Mutating an antibody Fv against a Bacillota addiction module antitoxin

The target is an addiction module antitoxin from Bacillota, or possibly one domain of it: MFEIIATEQFEKDIKFYKRKKKFTNIDDDIDAIIEELEEGNLIGDELKGLELPSNEHSFKVRVANSNTNVGKSNGYRLIYYVVKDDLTIFLLTVYYKKEQEDITVREIVGLIEKYCMD

The starting Fv, numbered sequentially along each chain, is: VH: QVQLVQSGAEVKKPGSSVKVSCKASGYTFTDYGISWVRQAPGQGLEYLGIIVIRRNIKNYNEKFKGRVTITADKSTSTAYMELSSLRSEDTAVYYCARLFDFSYERPEEVGVWGQGTMVTVSS VL: DVVMTQSPLSLPVTLGQPASISCRSSQSLDGPLLPGELYWFQQRPGQSPRRLIYKASNRYSGVPDRFSGSGSGTDFTLKISRVEAEDVGVYYCMQGVTIRVTFGQGTKLEIK

The predicted pose of the binder on its target:
Amino acid sequence: MFEIIATEQFEKDIKFYKRKKKFTNIDDDIDAIIEELEEGNLIGDELKGLELPSNEHSFKVRVANSNTNVGKSNGYRLIYYVVKDDLTIFLLTVYYKKEQEDITVREIVGLIEKYCMD
Amino acid sequence: QVQLVQSGAEVKKPGSSVKVSCKASGYTFTDYGISWVRQAPGQGLEYLGIIVIRRNIKNYNEKFKGRVTITADKSTSTAYMELSSLRSEDTAVYYCARLFDFSYERPEEVGVWGQGTMVTVSS
Amino acid sequence: DVVMTQSPLSLPVTLGQPASISCRSSQSLDGPLLPGELYWFQQRPGQSPRRLIYKASNRYSGVPDRFSGSGSGTDFTLKISRVEAEDVGVYYCMQGVTIRVTFGQGTKLEIK
């Protein structure tokens, strides 16, 4: 139902974790998340501190890391942006919580402004 | 040349509202956000909020969230800040400023401030 | 909120002497995508703020080279190598890591 678009940043993140960190399971770890999103199930915690247009939303989803056997609380964070009128979801970035500071709201807005107009 | 030109000074009574305009020129208006910052006499700088123009994304300082409304008109390249239920402590100079480049490409092009708008709230 | 703490808050300086202003943040200003999000502004008496330094250490075009910025993480410094009469005013640091920007309290620089 929803079209899922991986941004250039998201693709770089996946490549980094697969190749540099050897987290070869990352695609499998996020597959269930992508299936939920395709069905229109907007899982995760909605971003706070911003007022988006009424048909637009941004979420953070916690994902287990099966390469390190770490559960959702210390696993990956997947950030996505929804444009409901277009039935489109942009995968903005994914990062492993143990190896990176949390992305800021300012940085999320930057990714939206950079990638979600093309 | 990048410029932010604000509307003129205002004298207001308590309980009323004020709407300050900020007209941008010399750049692509939708590529940046417009932040609003105020300065009470003899005091420091206090953030009110921001509008990210292209997608109409907004953030407000919680202290003012119930009283501040920030908008923009893309066709005139003008941002607006409206502060309602004015009190004497809202007497300040109100600035618009371009404080972010959300594209990550031109950090040296931000930091432009308007000339300020004095708002005086007195009975 | 990211708390920005400046010191000193009042800085009397003899003309021609150096000045140094410290700014400390309550958290790192190095975001995963945008490192070094610290800015310095100068506000001369009766004027709006004027940009001086972006991303901790880079001078804006038109800013005299007697101004320099340094620091990383949580600790930042603005230096003026030889203070001139036109440098009188209040200096603010600002963090840009969060969309809700925050400012230091200001440092009032005065001659003598």

All structures and changes in binding described here are computed predictions, not laboratory measurements.

Round 1. With VH F100I, the modelled interface improves. This CDR-H3 residue rests against target Arg106 both before and after, so the contact needs no aromatic ring. Elsewhere, VH Arg55 gains packing with target Cys116, and VH Lys58 replaces VH Tyr60 against target Glu51. The local contacts do not explain the gain. The variant becomes the working design.

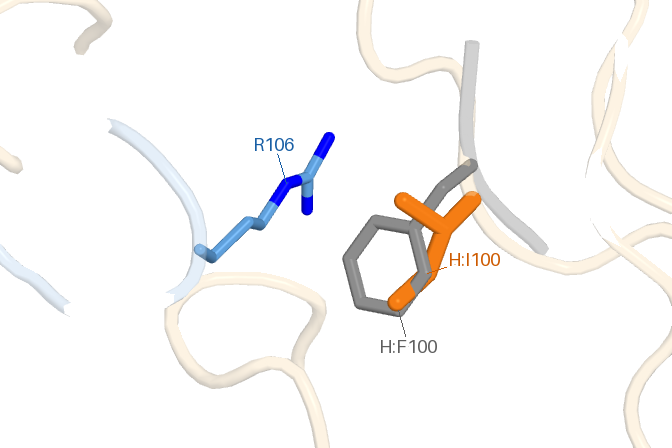
VH F100I beside target Arg106, with the old side chain in gray, the new one in orange and the target in blue. In every panel, a dashed line is a polar contact in that particular model; the text counts only contacts that most of the models share.

Round 2. VH Y104N leaves the modelled interface about the same. In CDR-H3, the tyrosine lies against target Arg106 and Glu107 and hydrogen-bonds to their backbone. Asparagine makes only a hydrogen bond to Arg106, which suggests that the ring's packing contributes little. The working design keeps VH Tyr104.

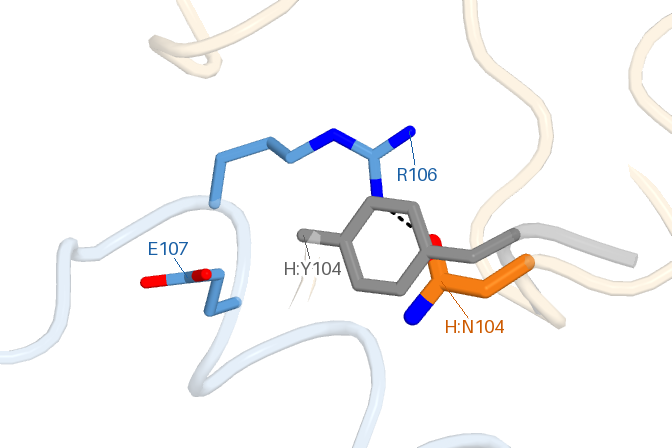
VH Y104N with target Arg106 and Glu107.

Round 3. The mutation is VH R55D, and the modelled interface deteriorates sharply. From CDR-H2, the arginine forms a salt bridge with target Glu56, touches Cys116 and hydrogen-bonds to that cysteine's backbone. The variant cannot be placed reliably on the target, so its contacts are unknown. A short, negative side chain would probably forfeit these interactions and repel Glu56. VH Arg55 stays.

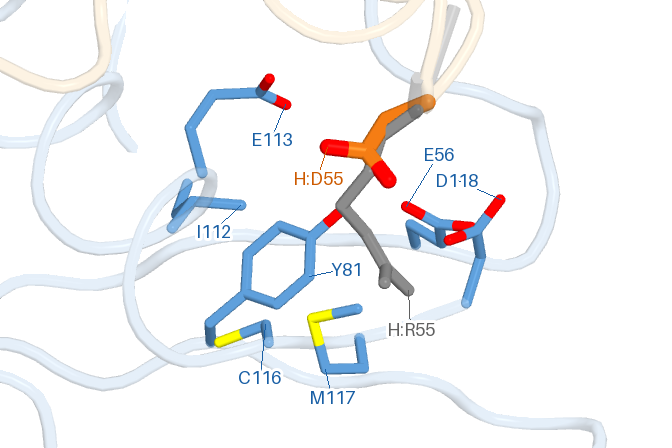
VH R55D laid onto the earlier design's pose, with target residues including Glu56, Tyr81 and Cys116.

Round 4. Under VH D101Q/VL T98W, the modelled interface deteriorates greatly. VH Gln101 in CDR-H3 preserves the backbone hydrogen bond to target Arg106. In CDR-L3, VL Thr98 only grazes Arg106, whereas the tryptophan leans on target Thr104. The salt bridge from VH Arg55 to target Glu56 disappears, as does packing of VH Lys58 and VH Tyr104 with target Glu51 and Glu107, respectively. Such scattered losses suggest a shifted fit, though neither mutation can be singled out. Both are discarded.

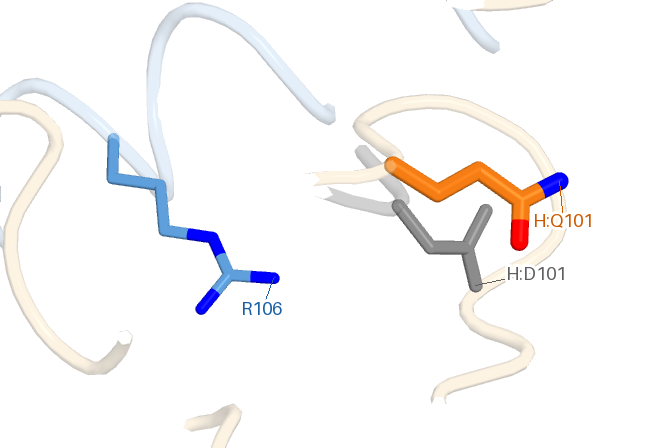
VH D101Q next to target Arg106.

Round 5. VL T98D is tried alone, and the modelled interface improves. Like threonine, aspartate makes only marginal contact with target Arg106, while VL Leu33 newly meets target Ile103. A negative charge near the arginine may be favorable, although no salt bridge appears between them. VL Asp98 joins the working design.

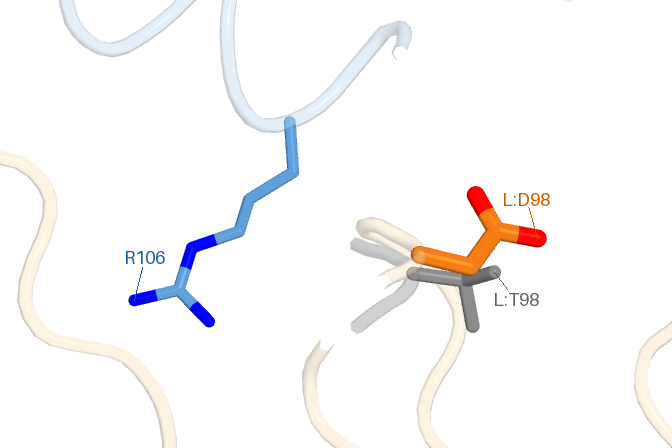
VL T98D and target Arg106.

Round 6. VH F102Y/VL I99V causes the modelled interface to deteriorate. In CDR-H3, VH Phe102 covers Val109 and Gly110 on a target helix, while the tyrosine contacts Arg106 and Val109. VL Val99 in CDR-L3 keeps the isoleucine's partners, target Val105 and Arg106. Some packing is gained elsewhere, but VL Leu34 loses its packing and backbone hydrogen bond with target Glu107, and VL Leu33 leaves target Ile103. The added hydroxyl, the smaller aliphatic side chain or both could be responsible. Neither mutation is kept.

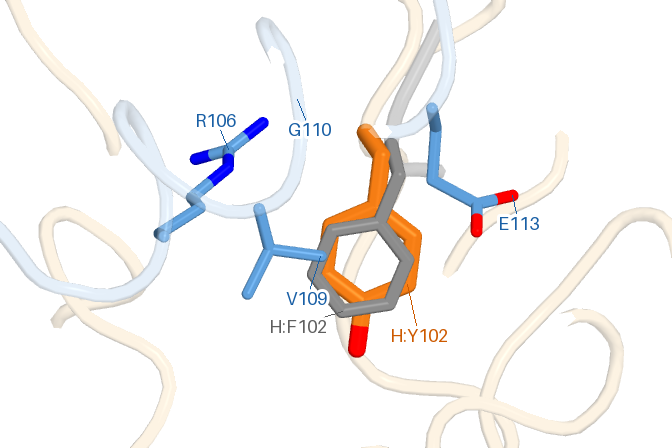
VH F102Y with target Arg106, Val109, Gly110 and Glu113.

Round 7. With VL I99N, the modelled interface deteriorates severely. Isoleucine sits against target Val105 and Arg106, but asparagine merely brushes these and Val109. VH Val52 and VH Ile57 also lose hold of target Val109, and new contacts elsewhere do not compensate. A polar amide is probably a poor match for a patch made of valines and the aliphatic stem of an arginine. VL Ile99 remains.

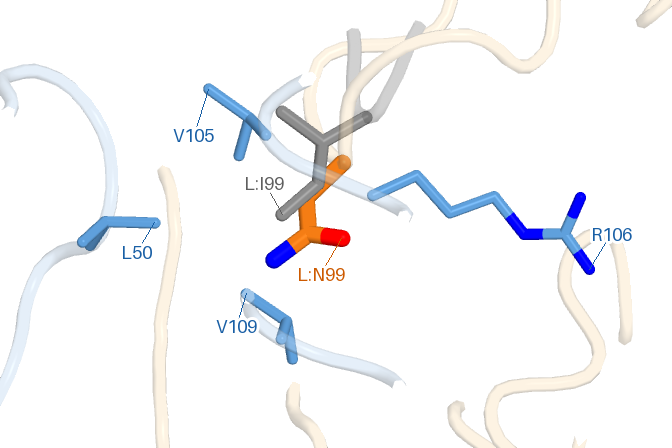
VL I99N among target Leu50, Val105, Arg106 and Val109.

Round 8. After VH N59Q, the modelled interface is essentially unchanged. The CDR-H2 asparagine hydrogen-bonds to the backbone of target Gly49; the longer glutamine instead lies against Leu50 in the same target loop. One interaction appears to offset the other, and the working design retains VH Asn59.

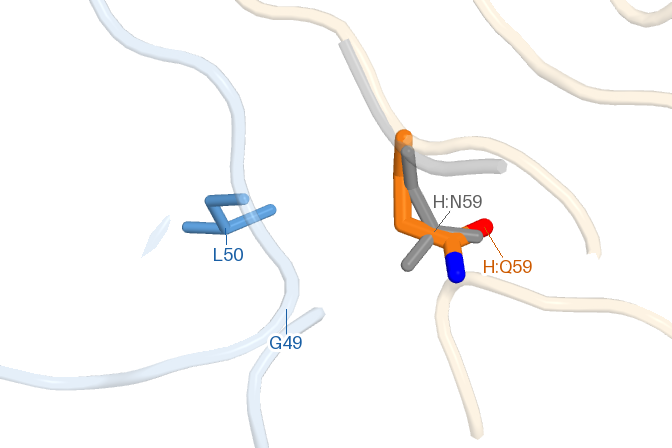
VH N59Q beside target Gly49 and Leu50.

Round 9. VL L33Y/V97L improves the modelled interface. In CDR-L1, VL Tyr33 keeps the leucine's packing with target Ile103 and Glu107 and its backbone hydrogen bond to Glu107. It gives up target Leu111, but reaches Gln9 and hydrogen-bonds to both Gln9 and Thr93. In CDR-L3, VL Leu97 keeps the backbone hydrogen bond to target Thr104 and adds packing there. Either larger side chain could account for the gain, and both are carried forward.

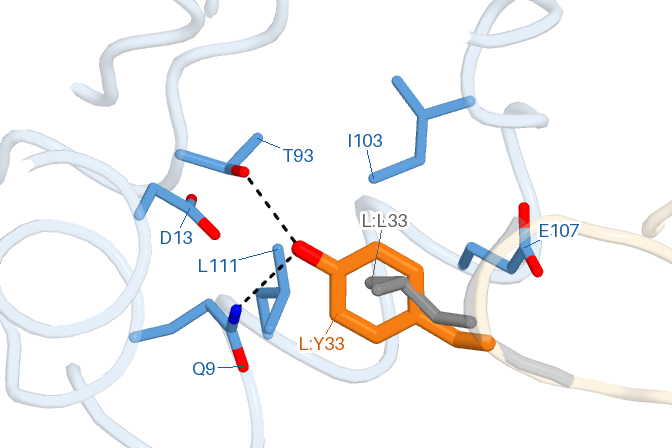
VL L33Y with target residues including Gln9, Thr93, Ile103 and Glu107.

Round 10. VL P32V makes no appreciable difference to the modelled interface. Both residues contact target Gln100 and Ile103 from CDR-L1. Valine, which has the amide hydrogen that proline lacks, adds a backbone hydrogen bond to target Glu107, and VL Tyr33 gains a hydrogen bond to target Asp13. Why these bring no benefit is unclear. The mutation is not adopted.

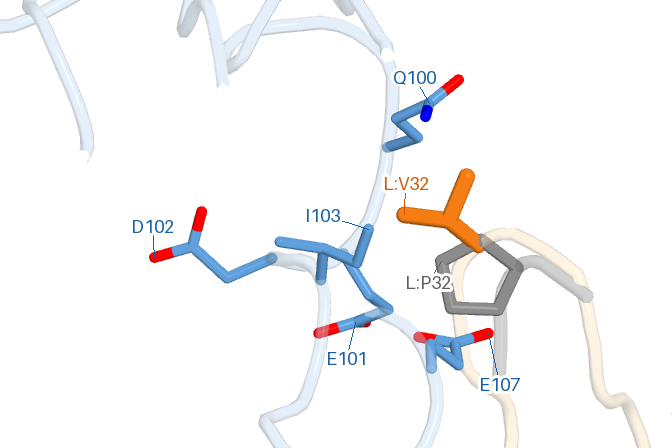
VL P32V near target Gln100 to Ile103 and Glu107.

Round 11. With VH I57M/VL Y33W, the modelled interface holds roughly steady. In CDR-H2, methionine extends the isoleucine's contacts with target Leu52 and Val109 to Leu50, Ile112 and Glu113. Tryptophan reaches target Leu111 but loses the tyrosine's hydrogen bonds to Gln9 and Thr93. The VH Arg55 salt bridge and the backbone bond from VL Leu34 to target Glu107 also vanish. Broader packing may balance the polar losses. The working design stays as it is.

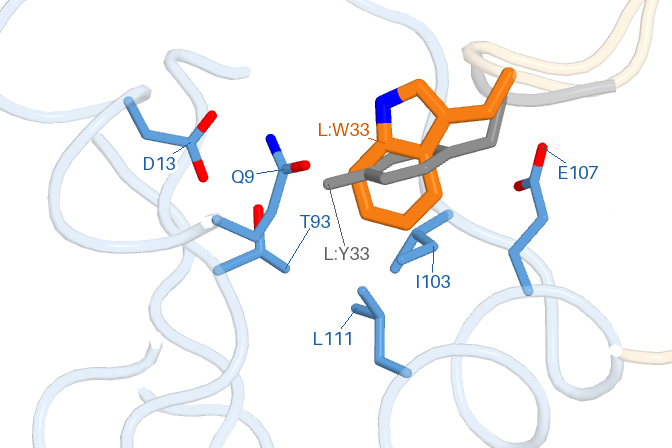
VL Y33W with target residues including Gln9, Thr93, Glu107 and Leu111.

Round 12. The pair is VH I57K/VL Y33L, and the modelled interface deteriorates steeply. Lysine leaves target Val109, touching Glu51 and Leu52 and hydrogen-bonding to the Glu51 backbone. Leucine cannot make the tyrosine's bonds to target Gln9 and Thr93. VH Val52 also parts from target Val109, and VH Arg55 from target Cys116, despite a new salt bridge between VH Glu105 and target Lys114. Since earlier designs tolerate VL Leu33, a charge at a hydrophobic site is a plausible cause, but it is not tested alone. Both mutations are dropped.

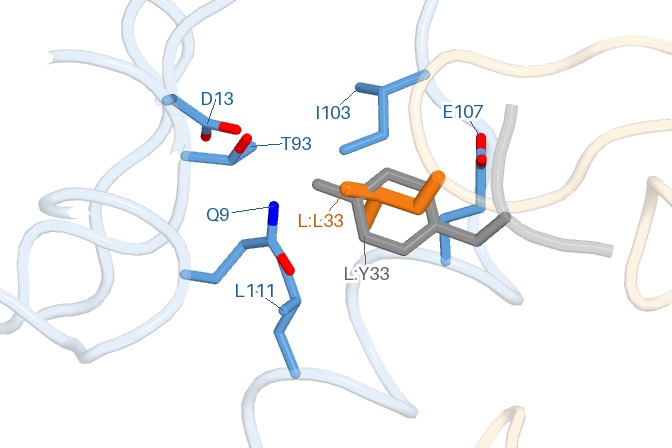
VL Y33L with target residues including Gln9, Ile103, Glu107 and Leu111.

Round 13. VH F102H/Y104D leaves the modelled interface much as it was. Histidine keeps the phenylalanine's current contacts with target Arg106 and Val109, loses Gly110 and adds a backbone hydrogen bond to Arg106. Aspartate gives up the tyrosine's contacts with target Glu107 and Gly110 and finds no stable partner. New packing of VH Ser103 with target Glu113 and Lys114 may compensate. Neither mutation is taken up.

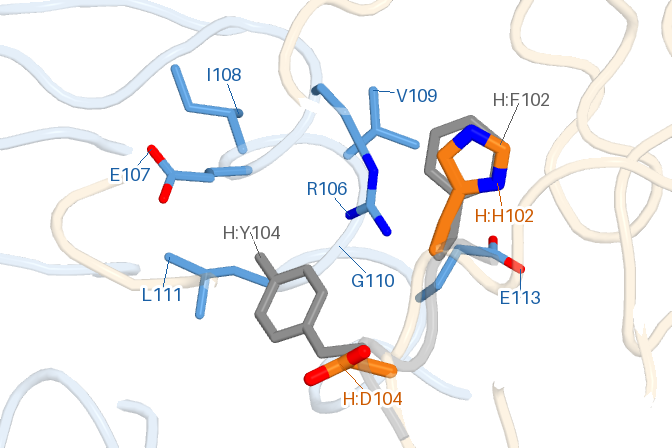
VH F102H/Y104D along target Arg106 to Leu111 and Glu113.

Round 14. On introducing VH I100L/VL P32L, the modelled interface improves. VH Leu100 meets target Arg106, as isoleucine does. VL Leu32 retains target Gln100 and Ile103, reaches Tyr95 and forms a backbone hydrogen bond to Glu107. VH Ile57 gains target Leu50, while VL Tyr33 loses target Ile103. Valine makes the same backbone bond in round 10 without benefit, so the longer reach may matter more, although the two mutations are not separated. Both enter the working design.

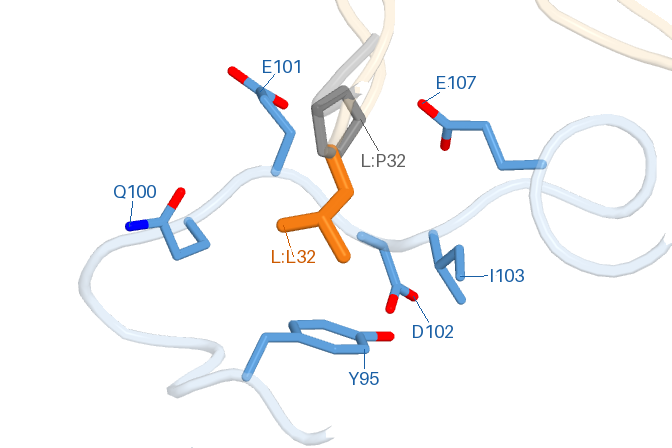
VL P32L with target residues including Tyr95, Gln100, Ile103 and Glu107.

The best design is that of round 14, carrying VH F100L and VL P32L/L33Y/V97L/T98D. Its interface is confidently modelled and greatly improved over the start. Its sequence is: VH: QVQLVQSGAEVKKPGSSVKVSCKASGYTFTDYGISWVRQAPGQGLEYLGIIVIRRNIKNYNEKFKGRVTITADKSTSTAYMELSSLRSEDTAVYYCARLLDFSYERPEEVGVWGQGTMVTVSS VL: DVVMTQSPLSLPVTLGQPASISCRSSQSLDGLYLPGELYWFQQRPGQSPRRLIYKASNRYSGVPDRFSGSGSGTDFTLKISRVEAEDVGVYYCMQGLDIRVTFGQGTKLEIK

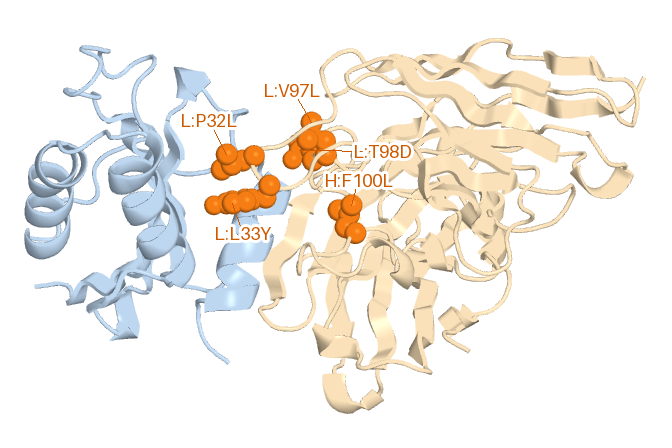
The final complex, with the target in pale blue, the binder in pale orange and side chains that differ from the start as orange spheres.

The predictions favor a binder that surrounds the target helix bearing Arg106, Glu107 and Val109. Target Arg106 receives packing from VH Leu100 and VH Phe102, a salt bridge from VL Glu37, and backbone hydrogen bonds from VH Asp101 and VL Gly96. An aliphatic residue is preferred at VH 100, and aspartate at nearby VL 98. Target Glu107 is held by the backbone of VL 32 to 34. The favored side chains on this flank, each adopted as part of a pair, are leucine at VL 32 and VL 97 and tyrosine at VL 33, which bonds to target Gln9 and Thr93.

The hydrophobic target surface of Leu50, Leu52, Val105 and Val109 is best matched by nonpolar residues, as with VH Val52, VH Ile57 and VL Ile99. Beside it, VH Arg54 and VH Arg55 pair with target Glu113 and Glu56, respectively. VH 59 and VH 104 appear more tolerant of change. The predictions argue most clearly against reversing the charge at VH 55 or placing a polar amide at VL 99. They also disfavor the combinations VH D101Q/VL T98W, VH I57K/VL Y33L and, less strongly, VH F102Y/VL I99V.